The target was a leucine-rich repeat domain-containing protein from Wolbachia.

Target sequence: MNFSEYVKENKLFLTNVRVDINQLISFLQENKNITELSLENCHIGDEGAKALADGNLTNLTLLDLNSNHIG

Starting nanobody (VHH), numbered sequentially along the chain: EVQLVESGGGLVQAGGSLRLSCAASGSTSRVGAQRWYRQAPGKQRELVASIRSSGSTDYVDSVKGRFTISRDNAENTLYLQMNSLKPEDTAVYYCWDIIRGGGIYSYWGQGTQVTVSS

Backbone model:
């Protein structure tokens, strides 16, 4: 998946795609200009949400995982 | 709704200690890491300390050995124990958390001022 196609300025917004959490974390670690992440209906589950939340993504100051069927 | 409220800041002489608290309100369950950041006048906000859901911690080099991040899950409170304070630690300190409410979102507290006089 090419995450850069979904980046606008400092924001990464993904919707209605299956996301490999490890690839997403690696991308965010390599692109520290991205400070806001929003995922909509990306099927990341509770484990995916914890991985994002516990990742070493210290430039990430906004995390919005609404509508990911987490729970 | 979820609110994060910092407390414990203030004026302290160099070499002194302060303990910051960050309380989360509302019906919540925590997801992931909890962090302290700080922002000195004219500088960008920087990470100070992080504690993961596992309990493992990370610190910026300038505070290692002096600051300790911890939490009390029963009281839903995050702490930062700051010892051997230096004037360069002067900043507004912010807590940051990821909390499940109606969804999962990151939250910032309003900040608490720490001023270290020489």
């Amino acid at each position: 998946m090419n995450f850069s196609e979904y980046v606008k300025e400092n924001k990464l917004f993904l919707t209605n795609v299956r996301v490999d959490i490890n690839q997403l974390i690696s991308f965010l670690q390599e692109n520290k200009n991205i400070t806001e992440l929003s995922l909509e209906n990306c099927h990341i589950g509770d484990e995916g949400a914890k991985a994002l939340a516990d990742g070493n993504l210290t430039n990430l100051t906004l995390l919005d995982l609404n509508s990911n069927h987490i729970g | 709704e979820v609110q994060l409220v910092e407390s414990g800041g203030g004026l302290v002489q160099a070499g002194g200690s302060l303990r910051l608290s960050c309380a989360a309100s509302g019906s919540t369950s925590r997801v992931g890491a909890q962090r302290w950041y700080r922002q000195a006048p004219g500088k960008q906000r920087e990470l100070v300390a992080s504690i993961r859901s596992s309990g493992s911690t990370d610190y910026v080099d300038s505070v290692k050995g002096r600051f300790t991040i911890s939490r009390d899950n029963a009281e839903n409170t995050l702490y930062l124990q700051m010892n051997s304070l230096k004037p360069e630690d002067t900043a507004v300190y912010y807590c940051w958390d990821i909390i499940r409410g109606g969804g999962i979102y990151s939250y910032w507290g309003q900040g608490t001022q720490v001023t270290v006089s020489s």

All structures and effects described here came from computation rather than experiment.

## Step 1: R52K and Y105R

Against the target, the variant with R52K in CDR2 and Y105R in CDR3 was predicted to perform better than the starting design, which had no reliable bound model. K52 hydrogen-bonded to target N56, while the positively charged R105 packed against target D64, formed a salt bridge with it and hydrogen-bonded to target N66. This step alone could not divide the credit. The variant became the parent, the best design so far and the basis for the next replacement.

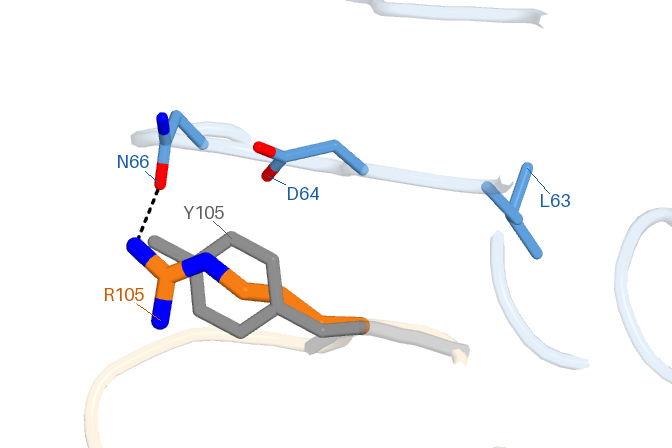
Y105R beside target L63, D64 and N66, with the old side chain gray, the new one orange and target residues blue. Here and below, any dashes link polar atoms that lie close in one sampled model; some don't hold up in repeat predictions, and the text doesn't count them.

## Step 2: R105Q

The R105Q form was predicted to perform worse than the parent. Glutamine kept the hydrogen bond to target N66 but lost the packing and salt bridge with target D64. A neutral amide apparently could not stand in for arginine opposite this carboxylate, and R105 stayed.

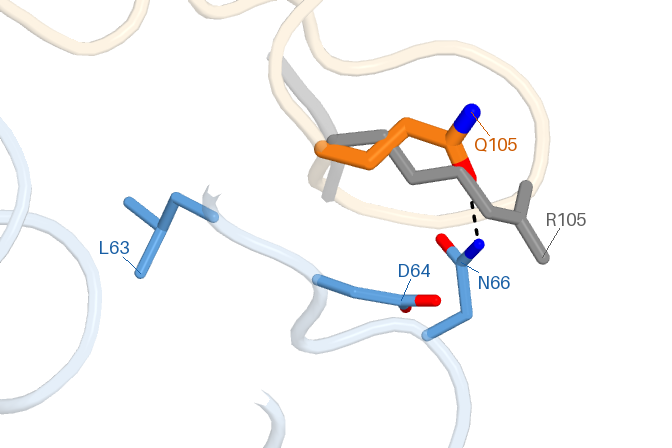
R105Q with target L63, D64 and N66.

## Step 3: S54N

What S54N in CDR2 did to predicted binding was essentially nothing. Serine and asparagine each only grazed target D54, which suggests that neither polar side chain contributed much. Binder Y37 gained packing against target T61 without evident benefit, and the parent kept S54.

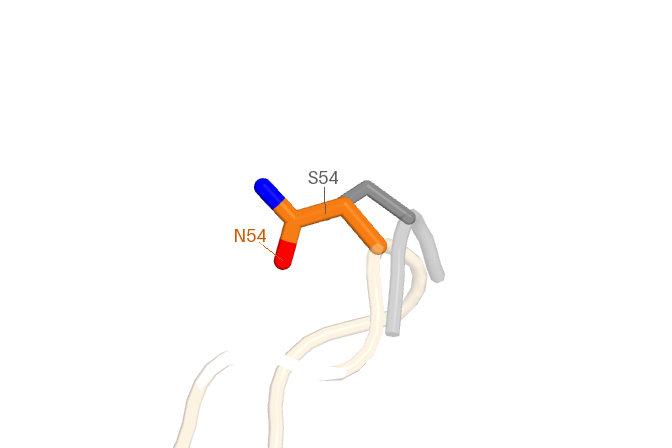
S54N, with no target residue close enough to be drawn.

## Step 4: S29T

The S29T variant showed improved binding in the prediction and became the parent. Neither residue at this CDR1 position made lasting contact with the target, so the effect was presumably indirect. Binder K52 gained packing against target G55, and binder S53 packed against target D54, exchanging its earlier hydrogen bond for one between their backbones. Binder A33 lost a hydrogen bond to target D54, and binder L47 its packing with target T58.

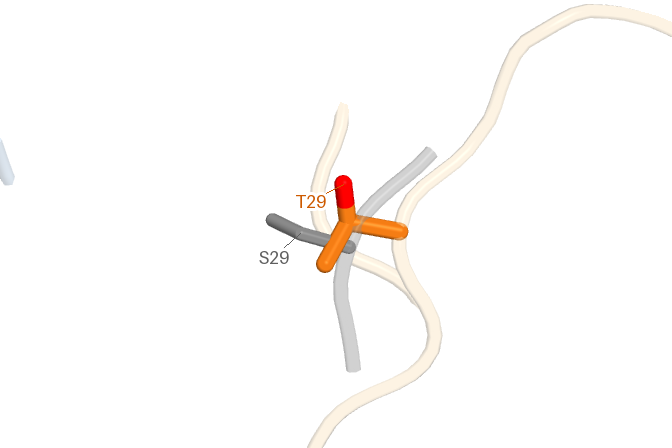
S29T, with no target residue near enough to show.

## Step 5: I98Y

Against the target, the I98Y variant was predicted to perform far worse than the parent. In CDR3, isoleucine had packed against the nonpolar target residues A53 and L63; with tyrosine, no reliable complex emerged. The large ring and its hydroxyl probably fitted this hydrophobic patch poorly. I98 was retained.

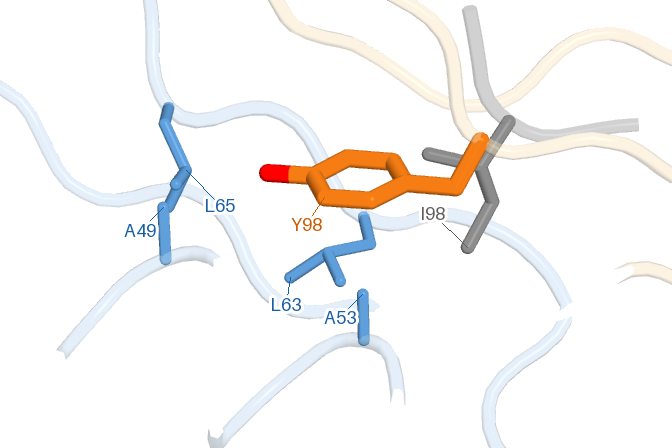
I98Y with target A49, A53, L63 and L65.

## Step 6: R100Y

The R100Y form performed far worse than the parent in the calculation and was dropped. R100, in CDR3, had only brushed target I70 and G71, yet the tyrosine variant could not be placed on the target with confidence. Such marginal contacts did not explain so large a loss.

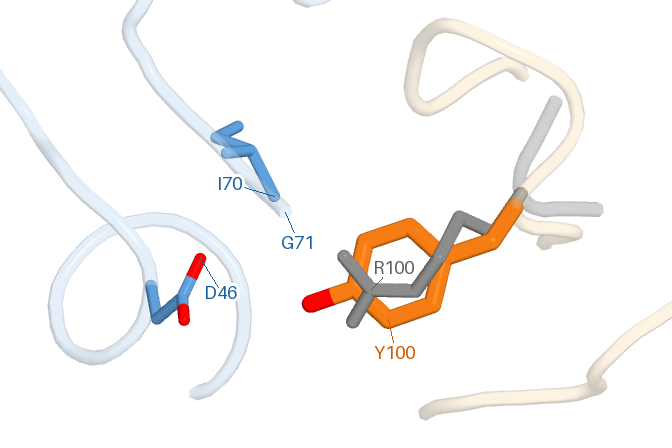
R100Y with target D46, I70 and G71.

## Step 7: G32R, I98P, G103N and R105H

What G32R in CDR1 and I98P, G103N and R105H in CDR3 did to predicted binding was reduce it sharply, leaving no dependable bound model. In the parent, G32 and G103 had lightly touched target A53 and L65, respectively, I98 had packed against target A53 and L63, and R105 had paired with target D64. Proline lacks a backbone NH, and histidine is mostly neutral, but no single replacement could be blamed. None was kept.

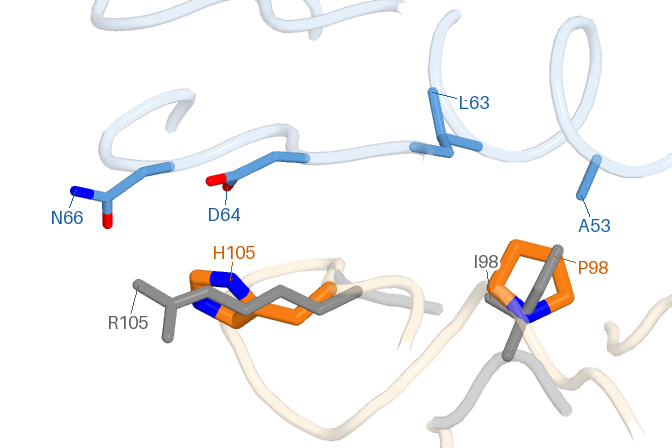
R105H and I98P with target A53, L63, D64 and N66.

## Step 8: S106K

The S106K variant showed greatly reduced predicted binding and was discarded. S106, in CDR3, had packed against target L63 and hydrogen-bonded to its backbone through both main chain and side chain. With lysine, the binder's placement became uncertain. Two backbones this close probably left little room for a long, charged side chain.

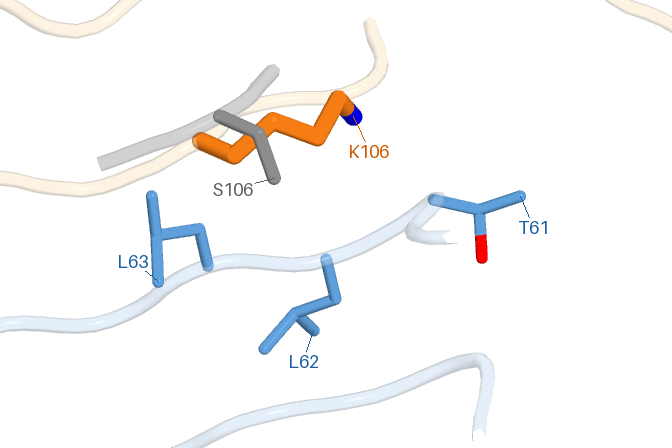
S106K with target T61, L62 and L63.

## Step 9: G32N and S53G

Against the target, the variant with G32N and S53G was predicted to perform far worse than the parent, and it yielded no trustworthy complex. Binder G32 had grazed target A53, while S53 in CDR2 had held target D54 through packing and hydrogen bonds. Added bulk at 32, a lost hydroxyl and looser backbone at 53, or both could have been responsible. The parent stood.

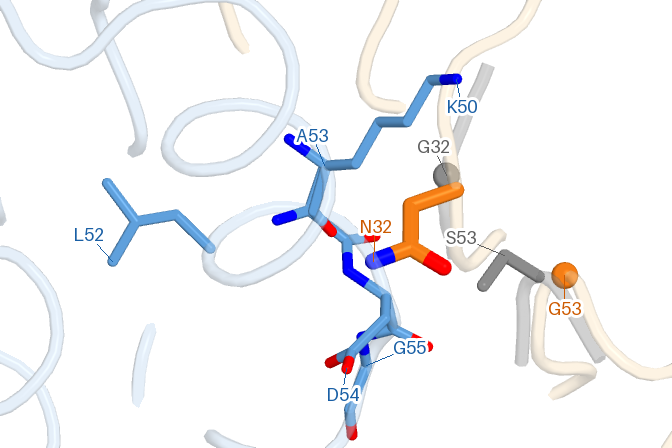
S53G and G32N laid onto the parent's pose, with target K50, L52, A53, D54 and G55.

## Step 10: R105Y

The R105Y form was computed to perform far worse than the parent. Restoring the starting tyrosine removed the charge that had paired with target D64, and the bound arrangement was again uncertain. This reversal isolated one replacement from step 1 and, together with R105Q, pointed to the salt bridge as an anchor. R105 remained.

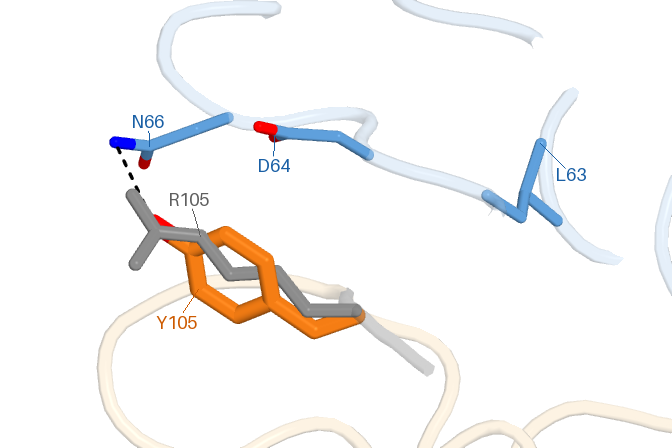
R105Y with target L63, D64 and N66.

## Step 11: T28V

What T28V in CDR1 did to modelled binding was reduce it, so T28 stayed. Valine resembles threonine in shape but has a methyl in place of the hydroxyl. Neither residue engaged the target consistently, and the contacts offered no explanation.

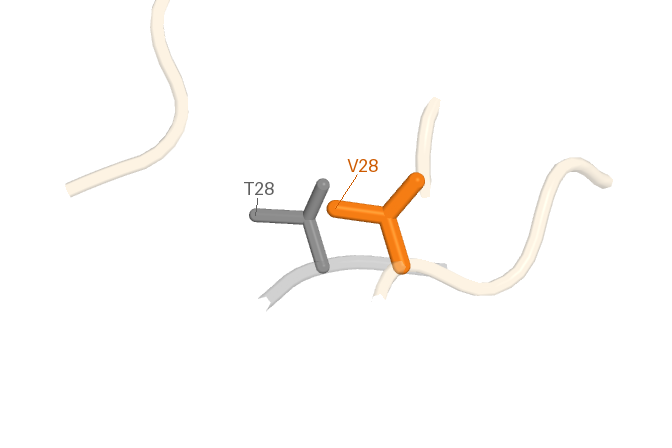
T28V, with no target residue within drawing distance.

## Step 12: K52F

The K52F variant showed much weaker predicted binding and was set aside. Lysine had packed against target G55 and hydrogen-bonded to target N56; phenylalanine, whose side chain has no donor, merely skimmed target D54 and G55. The contacts of binder A33, L47 and S53 also reverted to their pattern before step 4. This target loop seemed to prefer a flexible polar partner.

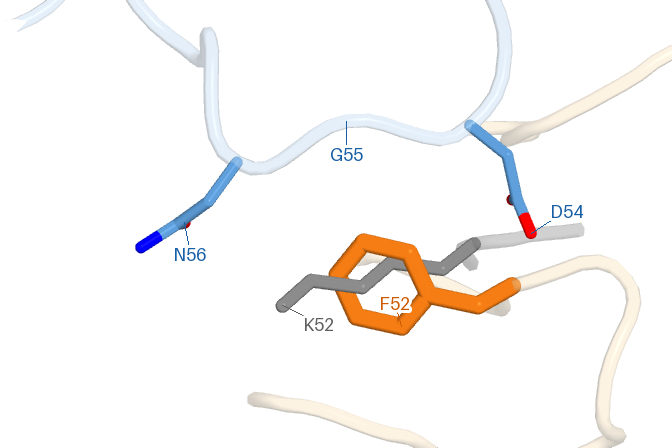
K52F with target D54, G55 and N56.

## Step 13: V31W

Against the target, the V31W variant was predicted to perform better than the parent. Valine at this CDR1 position had made no persistent contact, whereas tryptophan lay against A49, K50 and A53 on the target helix. Its broad ring plausibly reached nonpolar surface, from alanine methyls and the lysine's carbon chain, that valine could not. Binder W108 also gained a hydrogen bond to the backbone of target T61. This variant became the parent.

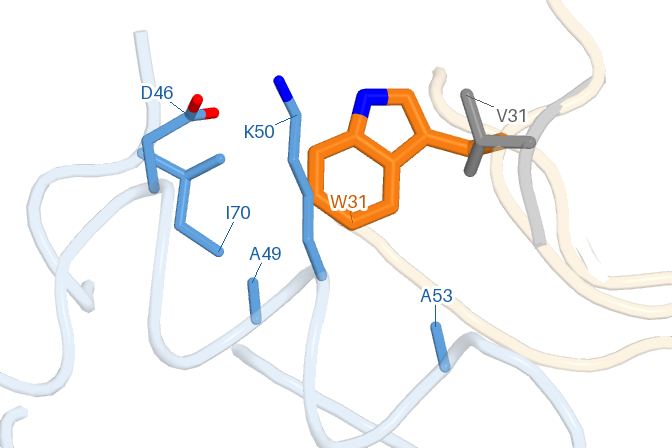
V31W with target D46, A49, K50, A53 and I70.

## Step 14: W31E, A33E, I98L and S106G

The form carrying W31E, A33E, I98L and S106G was predicted to perform far worse than the parent and had no reliable placement. Binder W31 had covered the target helix, A33 and I98 had met target A53 through a backbone hydrogen bond and packing, respectively, and S106 had held target L63. The new CDR1 glutamates may have been repelled by target D46 and D54, though their effect was not isolated. All four were discarded.

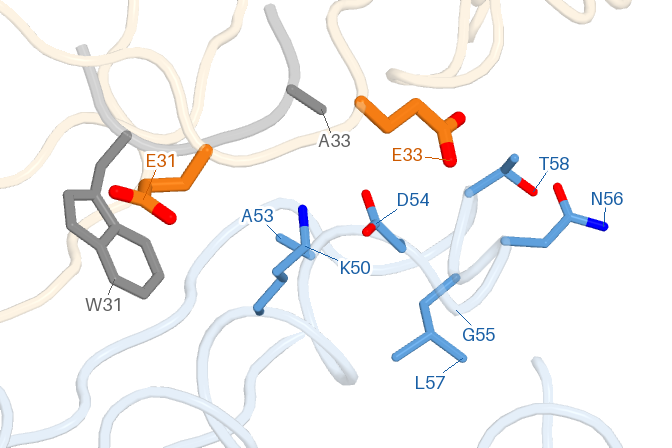
W31E and A33E with target residues including K50, A53, D54 and T58.

## Step 15: S53L

What S53L did to predicted binding was weaken it. Leucine still packed against target D54 and hydrogen-bonded to it, but the backbone-to-backbone bond was gone. Binder W31, K52 and W96 lost packing with target A53, G55 and T61, respectively. New contacts from binder A33 to target D54, and from binder Y37 and L47 to target T58, apparently did not compensate. The parent was unchanged.

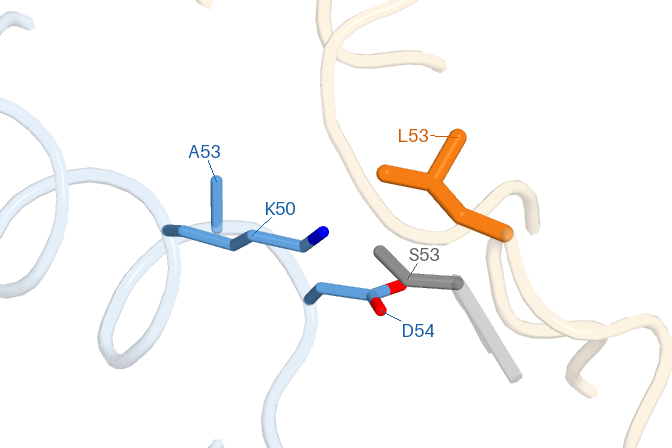
S53L with target K50, A53 and D54.

## Step 16: S106G

The S106G variant showed sharply reduced binding in the prediction, with no credible bound arrangement. Glycine removed the side chain that had hydrogen-bonded to the backbone of target L63, and it may also have loosened CDR3. In this parent, at least, the serine appeared important, and it stayed.

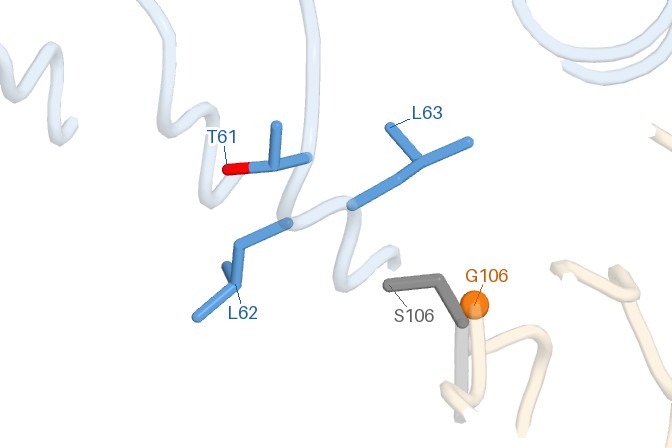
S106G with target T61, L62 and L63.

## Step 17: G32V

Against the target, the G32V variant was predicted to perform far worse than the parent. Valine packed against target A53, which glycine had only brushed, but neighboring binder W31 lost its hold on target A49, K50 and A53. Gains by binder Y37 and L47 at target T58, and by binder I98 at target L63, did not make up for this. The branched side chain probably displaced the tryptophan. G32 was kept.

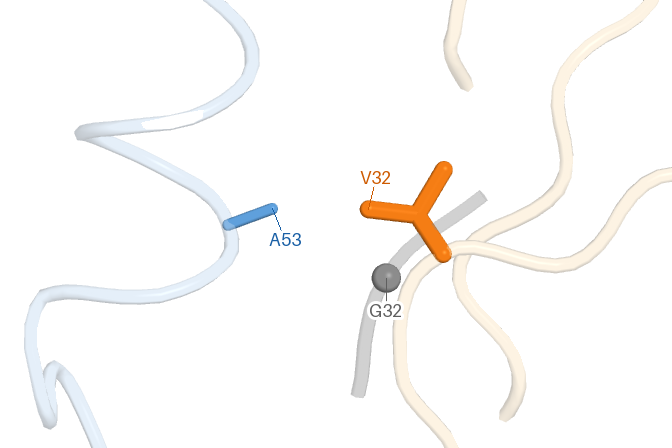
G32V with target A53.

## Step 18: S53L, I98V, I99L and S106G

The form combining S53L, I98V, I99L and S106G was predicted to perform better than the parent and replaced it. V98 packed against target A53 and L63, where I98 in this parent had met only A53. G106 kept just the backbone pairing with target L63, and L53 engaged target D54 as in step 15. Neither residue at CDR3 position 99 made sustained contact.

Elsewhere, binder W31 traded target A53 for D46, and binder A33 gained packing and a hydrogen bond with target D54. Binder R35 lost its bond to the backbone of target L60, and binder K52 its packing with target G55.

S53L and S106G had each harmed this same parent when tried alone, so their effects depended on context. The smaller V98 may have let the loops settle differently, but neither I98V nor I99L was tested separately.

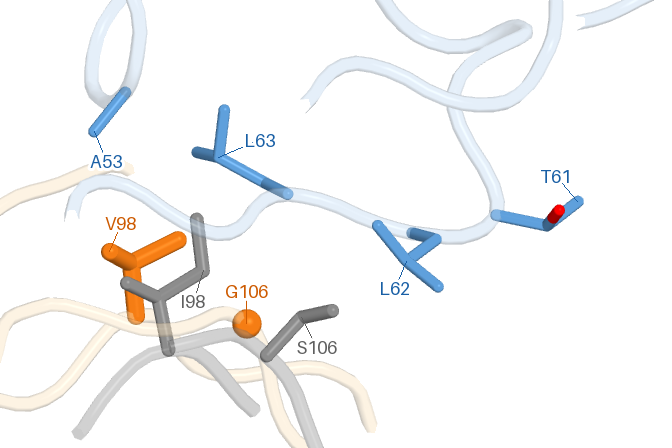
S106G and I98V with target A53, T61, L62 and L63.

## The final design

The step 18 variant was the best overall, with a confidently modelled interface and far better predicted performance than the start. It carried S29T, V31W, R52K, S53L, I98V, I99L, Y105R and S106G.

Final sequence: EVQLVESGGGLVQAGGSLRLSCAASGSTTRWGAQRWYRQAPGKQRELVASIKLSGSTDYVDSVKGRFTISRDNAENTLYLQMNSLKPEDTAVYYCWDVLRGGGIRGYWGQGTQVTVSS

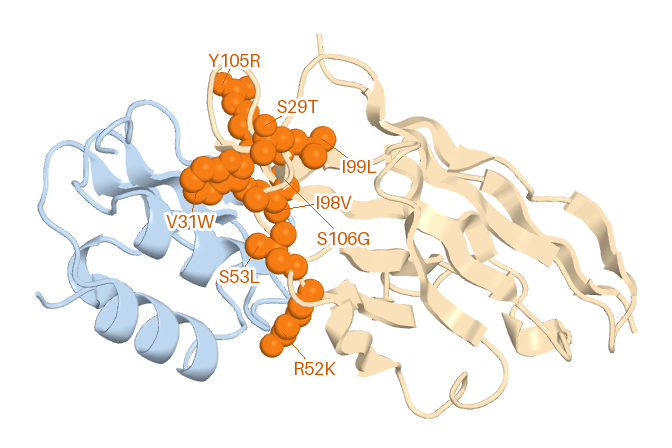
The whole final complex, with the target pale blue, the binder pale orange and side chains that differ from the start as orange spheres.

Along the target's strand, the predictions favored a CDR3 that paired its backbone with target L63 and L65 through positions 106 and 104, with arginine at 105 opposite target D64. Position 106 suited a small residue: serine, or glycine alongside the other step 18 replacements. Position 98 suited a compact aliphatic side chain against target A53 and L63. Binder W96 and W108 at target T61, and R35, Y37 and L47 around target T58, completed this face but were never varied.

On the target's helix and adjoining loop, the predictions favored a large aromatic residue at binder position 31, glycine at 32, a backbone bond from binder A33 to target A53, and lysine at 52 to bond with target N56. Leucine at binder position 53 was favored only in combination. Threonines at 28 and 29 and arginine at 100 were preferred despite little or no contact.

The predictions argued against uncharged replacements at binder position 105, added bulk at 32, 98 or 106, and aromatic rings at 52 or 100.